Side-chain changes in a nanobody modelled against a bacterial monooxygenase

The target was a bacterial antibiotic biosynthesis monooxygenase, possibly a single domain of a larger protein. The site lay toward its C-terminal end, on a mostly helical surface of charged and aliphatic side chains beside a strand. Every structure and outcome described here was computed, and none rests on a binding measurement.

Target sequence: MIHVTATAYIVKGRRQEFIREFNANIPNVLTEKGCIQYIPTVDLVSGIERQIPPEEDTVVIIEQWKTIEDLEKHLVAPHMLEYRERVKDLVRSAELRITTSQLNSENA

Starting nanobody sequence: QVQLQESGGGLVQPGGSLRLSCAASGTTEPLGLAGWYRQAPGKERELVASITLSGYAGYAESVEGRFTISRDNVKNTLYLQMNSLKPEDTAMYYCRDEKSGSWGQGTQVTVSS

The two are predicted to dock like this:
Amino acid sequence: MIHVTATAYIVKGRRQEFIREFNANIPNVLTEKGCIQYIPTVDLVSGIERQIPPEEDTVVIIEQWKTIEDLEKHLVAPHMLEYRERVKDLVRSAELRITTSQLNSENA
Amino acid sequence: QVQLQESGGGLVQPGGSLRLSCAASGTTEPLGLAGWYRQAPGKERELVASITLSGYAGYAESVEGRFTISRDNVKNTLYLQMNSLKPEDTAMYYCRDEKSGSWGQGTQVTVSS
């Protein structure tokens, strides 16, 4: 089980346009082998002390994939190449944090 | 700082083949997600092929079945084998490291009879 937190840093003022393009691609991603979760989110002002400061021009994608191979195949899927073309001028940069589950009781 | 240098372009007849290379330097780690783009005169760069560190490859529909992307992580070099070339494949070809956003200088591919 692979967990991904992908932070996209968006060109100022274009976050809604990015989210629209992102949402249009979600149906394609959800058909991929091993895709468990693929959700765009934005910062919520919570008041919780350790929250990093909310940022107006970011989108955080919350993902789950069965295997690292499924995630790698996702990165080069035809609809992902097309998606990258459509958002190339909307995204300044992105970071991925890729983690694996440490829950032994859920290894079924 | 990642630096990329393309080579292997040239003039070729329709139906011919070329193999492009992209040497990466300025880093001790293999490139991660990387790809080949191309730009015809007066057009925007388009993504042609992409490859993961482990070697999973994806292609634009216009080149699938004719082009093959590969990599040598020991040499830190990216390749594009282009077969069955068509006049519409004429373009400047660039490699890109998706993590850094670095581009190479490009290598010209010209397909004409």

Residues are numbered sequentially along each chain, without an antibody numbering scheme. In the starting model, the binder's CDR2 met target E72 through hydrogen bonds from T52 and S54, while Y56 lay against target E69, E72 and K73, and S50 hydrogen-bonded to target R84. From the framework, L47 packed against target L81 and E85, with a backbone hydrogen bond to the latter, and E44 formed a salt bridge with target K88. Each variant was compared with the parent sequence, meaning the best design up to that point. All changes were in the binder.

G58Y, in CDR2, was computed to be strongly unfavorable. The glycine had only grazed target V76 and L81, and with tyrosine the complex could not be modelled with confidence. There may have been too little room for a ring.

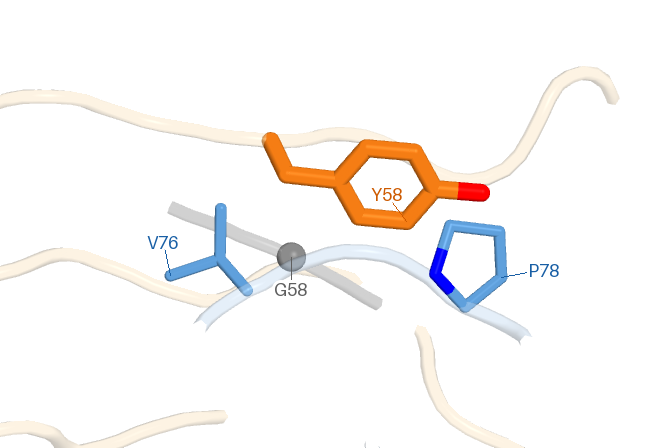
G58Y near target V76 and P78, with the old side chain in gray, the new one in orange and target residues in blue. Throughout, dashed lines are the polar contacts of just the one model drawn; the discussion ignores those that don't recur across predictions.

L33I, in CDR1, underperformed in silico by a wide margin. The leucine had lightly touched target L75, V76 and R84, whereas the variant had no reliable placement. Isoleucine is similarly hydrophobic but branches closer to the backbone, so shape may have mattered.

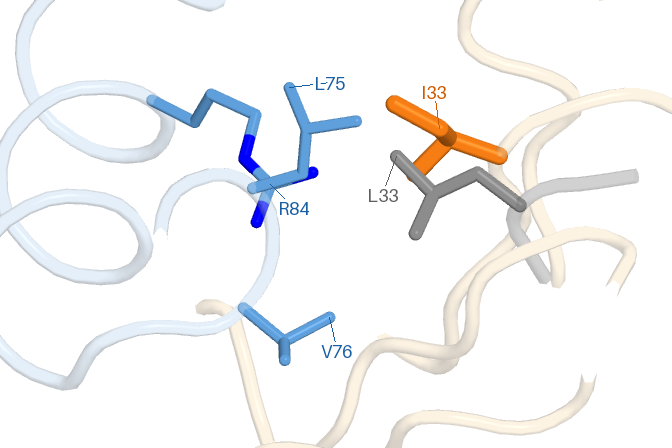
L33I with target L75, V76 and R84.

T52R, in CDR2, was computed to be highly unfavorable. The threonine had both packed against target E72 and hydrogen-bonded to it, and no dependable binding mode remained without it. Arginine complements glutamate in charge but was probably too long for such close quarters.

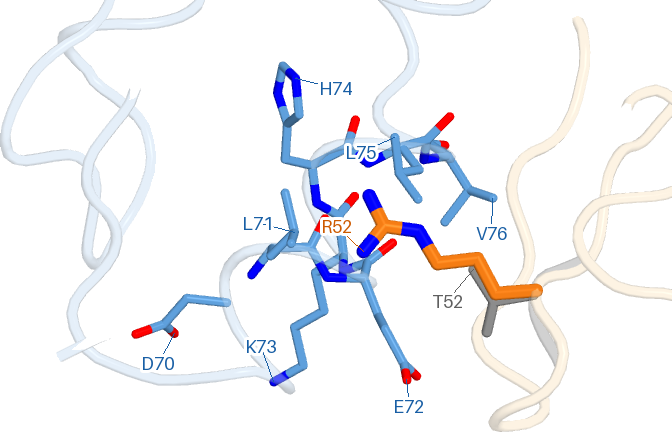
T52R laid onto the parent's pose, with target residues D70 through V76.

G58L also underperformed severely in silico. The glycine's faint contact with target V76 and L81 gave way to an uncertain pose. Leucine would suit those neighbors chemically, which suggested that space was the limitation.

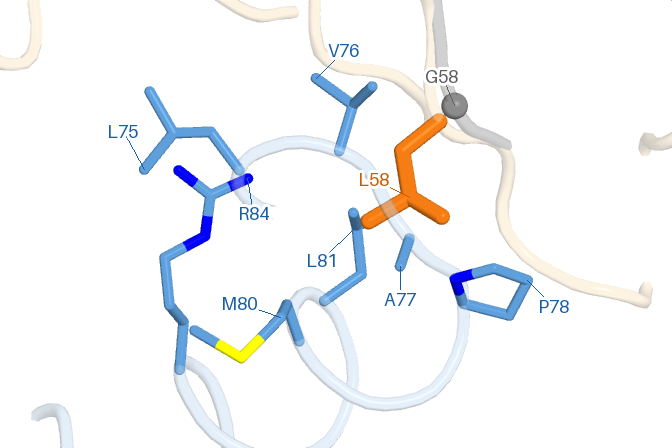
G58L laid onto the parent's pose, with target residues including V76, P78 and L81.

Y59W, in CDR2, was computed to be unfavorable. Tryptophan only brushed target L81, as tyrosine had, and binder L47 gained packing against target R84. These contacts did not explain the decline.

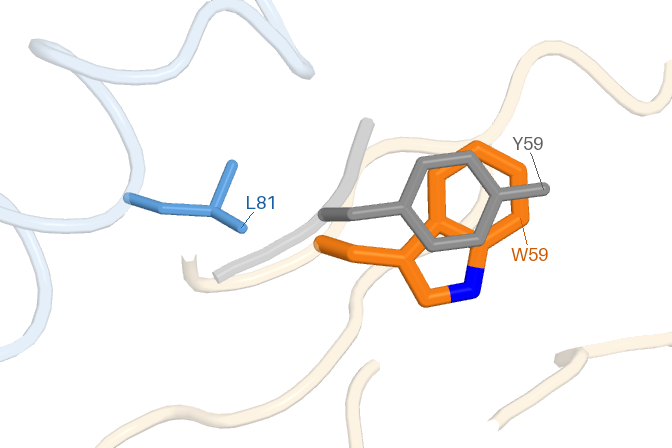
Y59W beside target L81.

The paired CDR2 changes S50N and S54A underperformed greatly in silico. The serines had hydrogen-bonded to target R84 and E72, respectively, and the variant could not be positioned reliably. Alanine has no hydroxyl and asparagine places its polar group farther out, so either bond could have been disrupted.

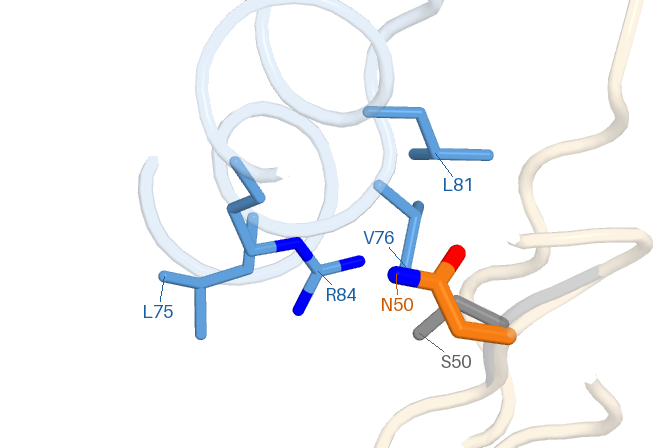
S50N laid onto the parent's pose, with target L75, V76, L81 and R84.

Y59P was computed to be very unfavorable. The tyrosine had scarcely met target L81, yet replacing it left the pose unresolved. Proline lacks an amide hydrogen and restricts the backbone, so it may have distorted this part of the nanobody.

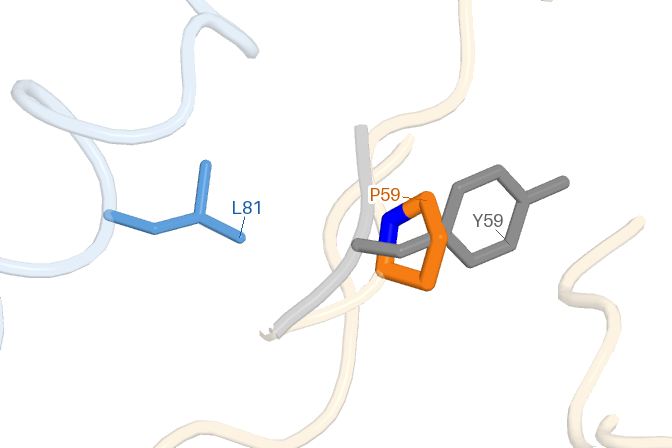
Y59P beside target L81.

K99R, in CDR3, outperformed the starting design in silico. Neither lysine nor arginine held a steady target contact, although framework R45 gained a backbone hydrogen bond to target K88. The change preserved the positive charge, and its benefit may have been indirect. This variant became the parent sequence.

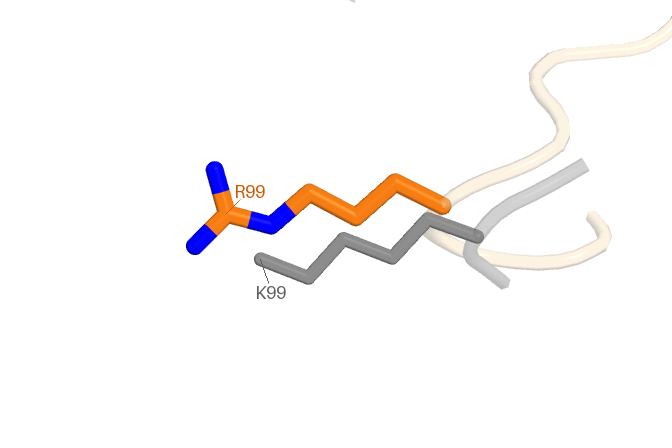
K99R, with no target residue close enough to be drawn.

S54A, this time alone, was computed to be unfavorable. Serine had engaged target E72 through both side-chain and backbone hydrogen bonds, whereas alanine hardly reached it, which probably accounted for the decline. Elsewhere, binder L33 and L47 gained packing against target R84. Binder E46 came near the like-charged target E85, while a similar approach of binder E44 to target D89 disappeared.

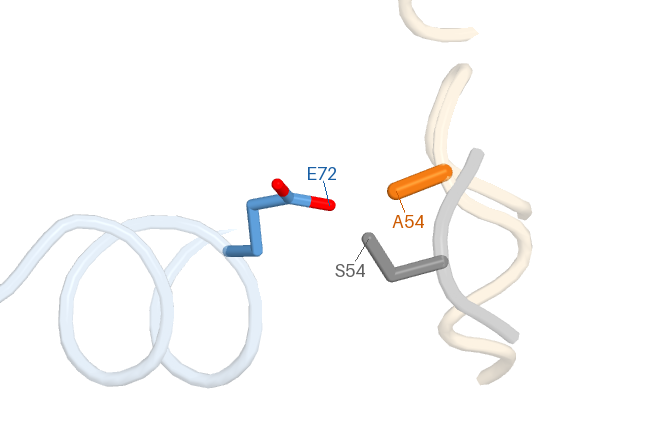
S54A beside target E72.

S54T underperformed in silico. Threonine kept a hydrogen bond to target E72 and added packing against it, but the backbone hydrogen bond was lost. A hydroxyl alone was apparently insufficient, perhaps because the extra methyl group shifted the loop.

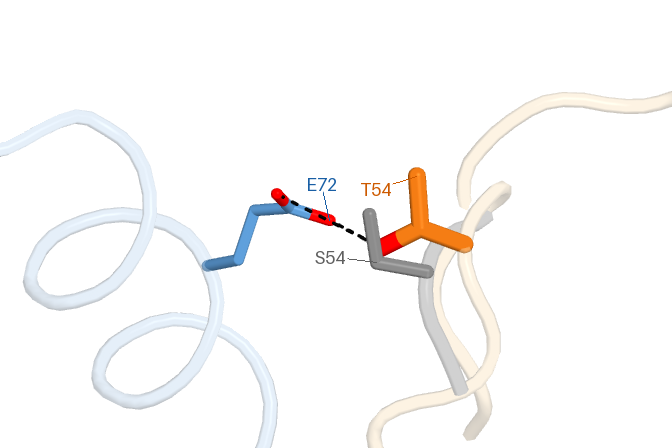
S54T beside target E72.

Together, L33D and T52S were computed to be strongly unfavorable, and no trustworthy pose was obtained. The first put a charge where leucine had skimmed target L75, V76 and R84. The second removed a methyl group from a residue that had packed against target E72 and V76. Either loss of nonpolar surface could have been responsible.

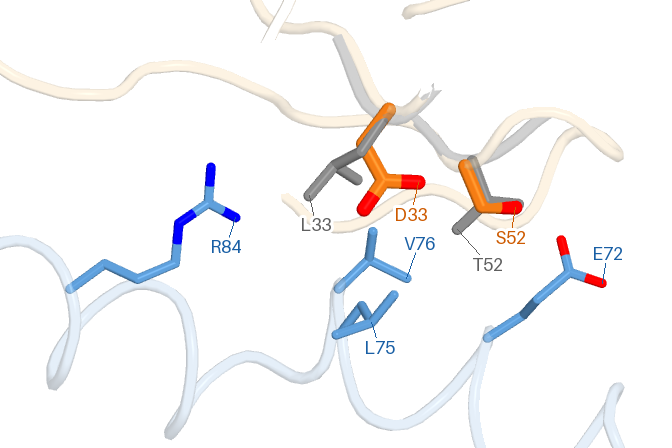
T52S and L33D laid onto the parent's pose, with target E72, L75, V76 and R84.

L33M was computed to be roughly neutral. Methionine packed against target L75, in place of leucine's glancing contacts with L75, V76 and R84. A flexible nonpolar chain thus seemed acceptable where isoleucine had not been, but the parent sequence kept leucine.

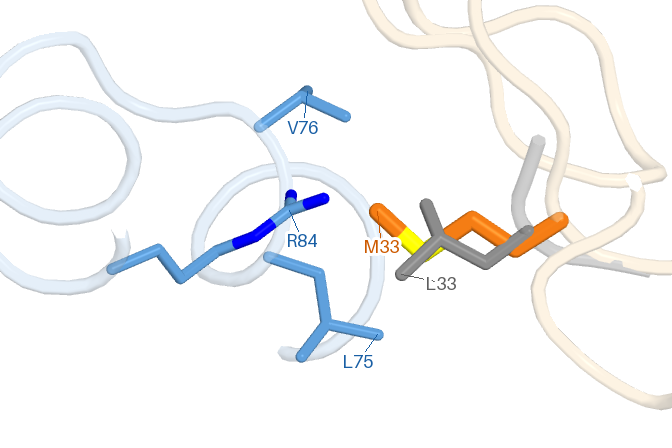
L33M with target L75, V76 and R84.

The combination of T52Y and Y56R underperformed heavily in silico. The original residues had together covered target E69, E72, K73 and V76, and the variant's placement was uncertain. Bulk at position 52 or a positive charge near target K73 could have been at fault, but the two were not separated.

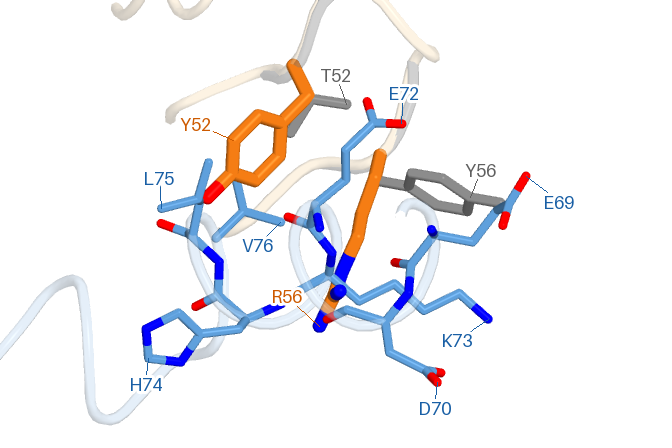
T52Y and Y56R laid onto the parent's pose, with target residues including E69, E72, K73 and V76.

G58S was computed to be markedly unfavorable. Even this small side chain, facing target V76 and L81, left no credible pose. Taken with the tyrosine and leucine results, this suggested that the position needed either the close approach or the backbone freedom that glycine allows.

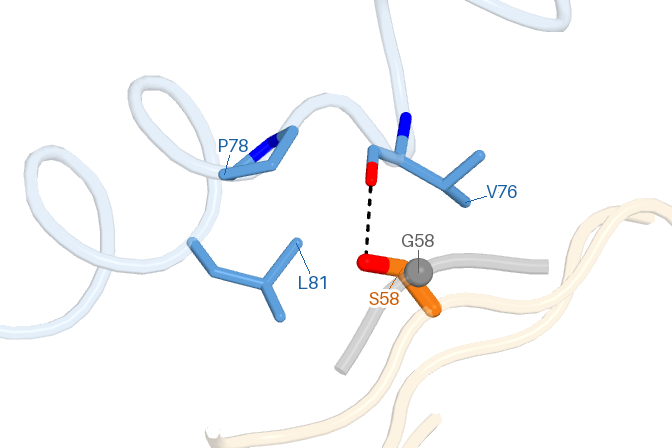
G58S with target V76, P78 and L81.

S54R outperformed the parent sequence in silico. Arginine replaced serine's side-chain hydrogen bond to target E72 with a salt bridge, kept the backbone hydrogen bond that alanine and threonine had lost, and packed against target I68, E69 and E72. A long cationic side chain plausibly suited this acidic patch. Although binder R45 lost its hydrogen bond to target K88, the variant became the parent sequence, now carrying K99R and S54R.

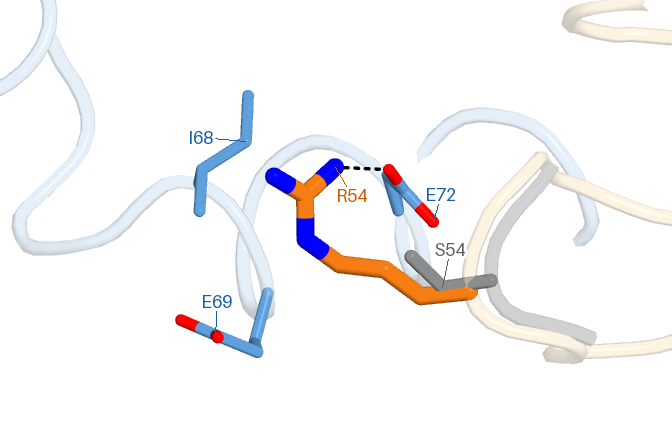
S54R with target I68, E69 and E72.

G101A, in CDR3, was computed to be unfavorable. Neither residue made a persistent target contact. Binder R45 regained its backbone hydrogen bond to target K88 and binder T52 lost packing against target V76, but these distant shifts offered no clear explanation.

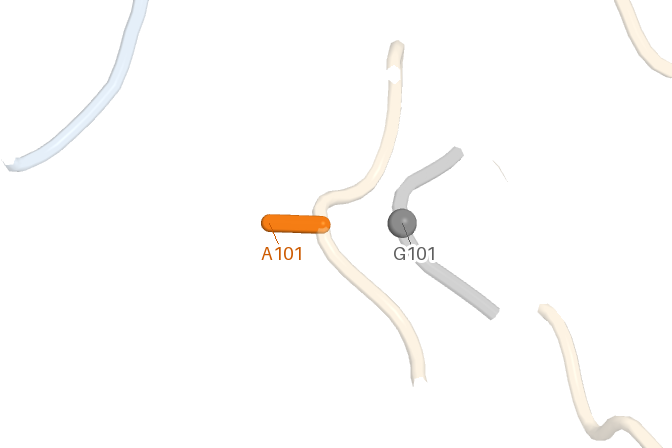
G101A, with no target residue close enough to be drawn.

S50L combined with T52K fell far short of the parent sequence in silico. In the parent, S50 had sat loosely against target V76, L81 and R84, while T52 had hydrogen-bonded to target E72 and packed against E72 and V76. The variant had no well-defined pose. Both replacements were larger, so crowding at either position was plausible.

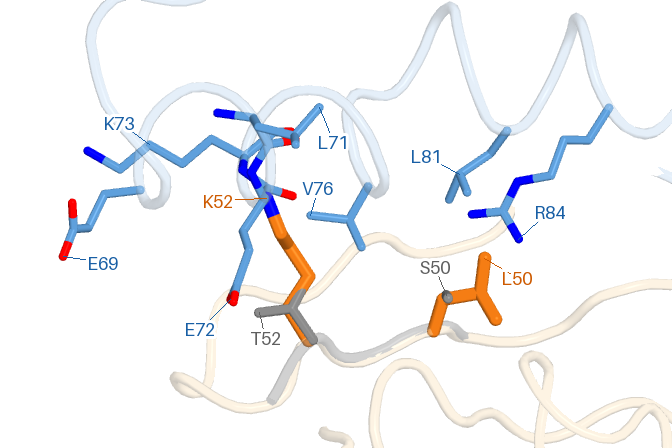
T52K and S50L laid onto the parent's pose, with target residues including E72, V76, L81 and R84.

Y56M, in CDR2, underperformed in silico. Methionine packed against target E72, K73 and V76, giving up tyrosine's contact with E69. Binder L33 gained contact with target R84, and binder Y37 and R45 with target K88. However, binder T52 lost packing against target E72 and V76, and binder R54 against target I68, so a looser CDR2 may have outweighed those gains.

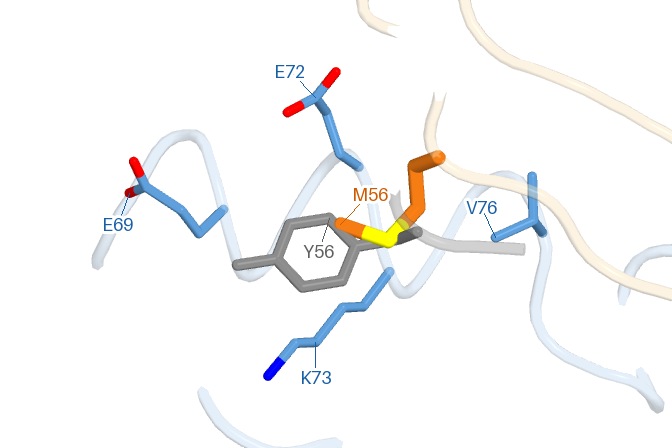
Y56M with target E69, E72, K73 and V76.

Y56L together with G101A was computed to be favorable, and both changes were carried forward. Leucine, like methionine, exchanged contact with target E69 for V76 while still packing against E72 and K73, and A101 lightly touched target V91 and R92. Binder Y37 and R45 gained contacts with target K88, and the like-charge approach of binder E44 to target D89 gave way to one between binder E46 and target E85. Binder T52 lost packing against target V76, as did R54 against target I68, but unlike in the methionine variant T52 stayed packed against E72. Because G101A alone had been unfavorable, leucine may have supplied the benefit, but it was never tested alone and the changes may have depended on each other.

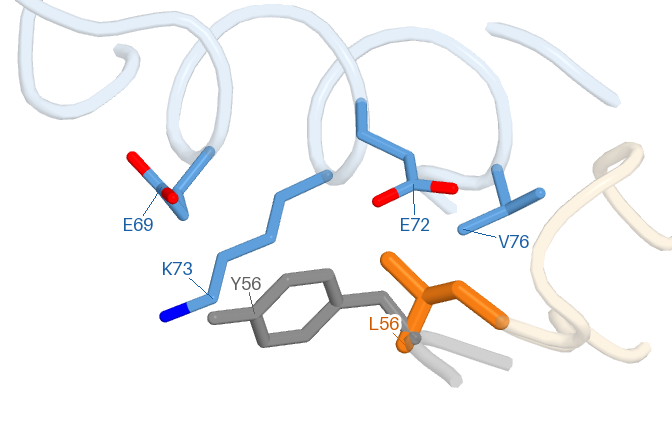
Y56L with target E69, E72, K73 and V76.

This variant, carrying S54R, Y56L, K99R and G101A, was the best overall. It far outperformed the starting design in silico, and its interface was predicted with confidence.

Final nanobody sequence: QVQLQESGGGLVQPGGSLRLSCAASGTTEPLGLAGWYRQAPGKERELVASITLRGLAGYAESVEGRFTISRDNVKNTLYLQMNSLKPEDTAMYYCRDERSASWGQGTQVTVSS

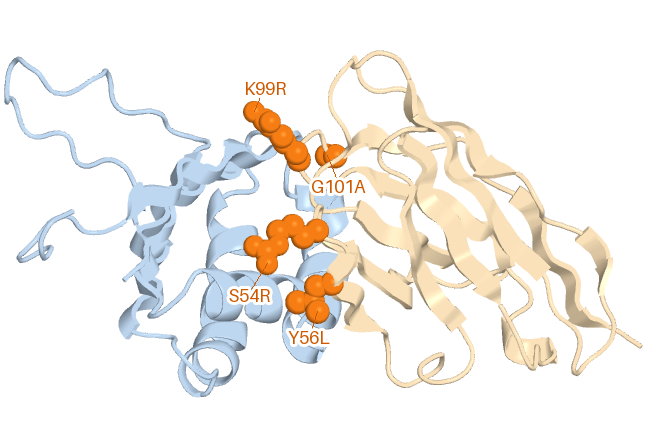
The final complex, with the target in pale blue, the binder in pale orange and the side chains that differ from the start as orange spheres.

The predictions favored a binder that gripped target E72 with CDR2 and target K88 with framework and CDR3 residues. Around E72, they favored a compact threonine at binder position 52 for hydrogen bonding and packing, arginine at 54 for a salt bridge, and leucine at 56, in the company of A101, to cover the neighboring K73 and V76. Target K88 was met in the final model by binder Y37, E44, R45, R96 and W103, and target L81 and R84 chiefly by binder L47 and S50, with L33 and E98 also against R84. Of these, only positions 33 and 50 were varied, the latter never alone. Arginine was preferred to lysine at binder position 99, where the final model showed a hydrogen bond between its backbone and that of target A94. The predictions also favored keeping glycine at 58, tyrosine at 59, and leucine or methionine at 33. They argued against bulky side chains at 52, alanine or threonine at 54, methionine at 56, isoleucine at 33, tryptophan or proline at 59, and every side chain tried at 58.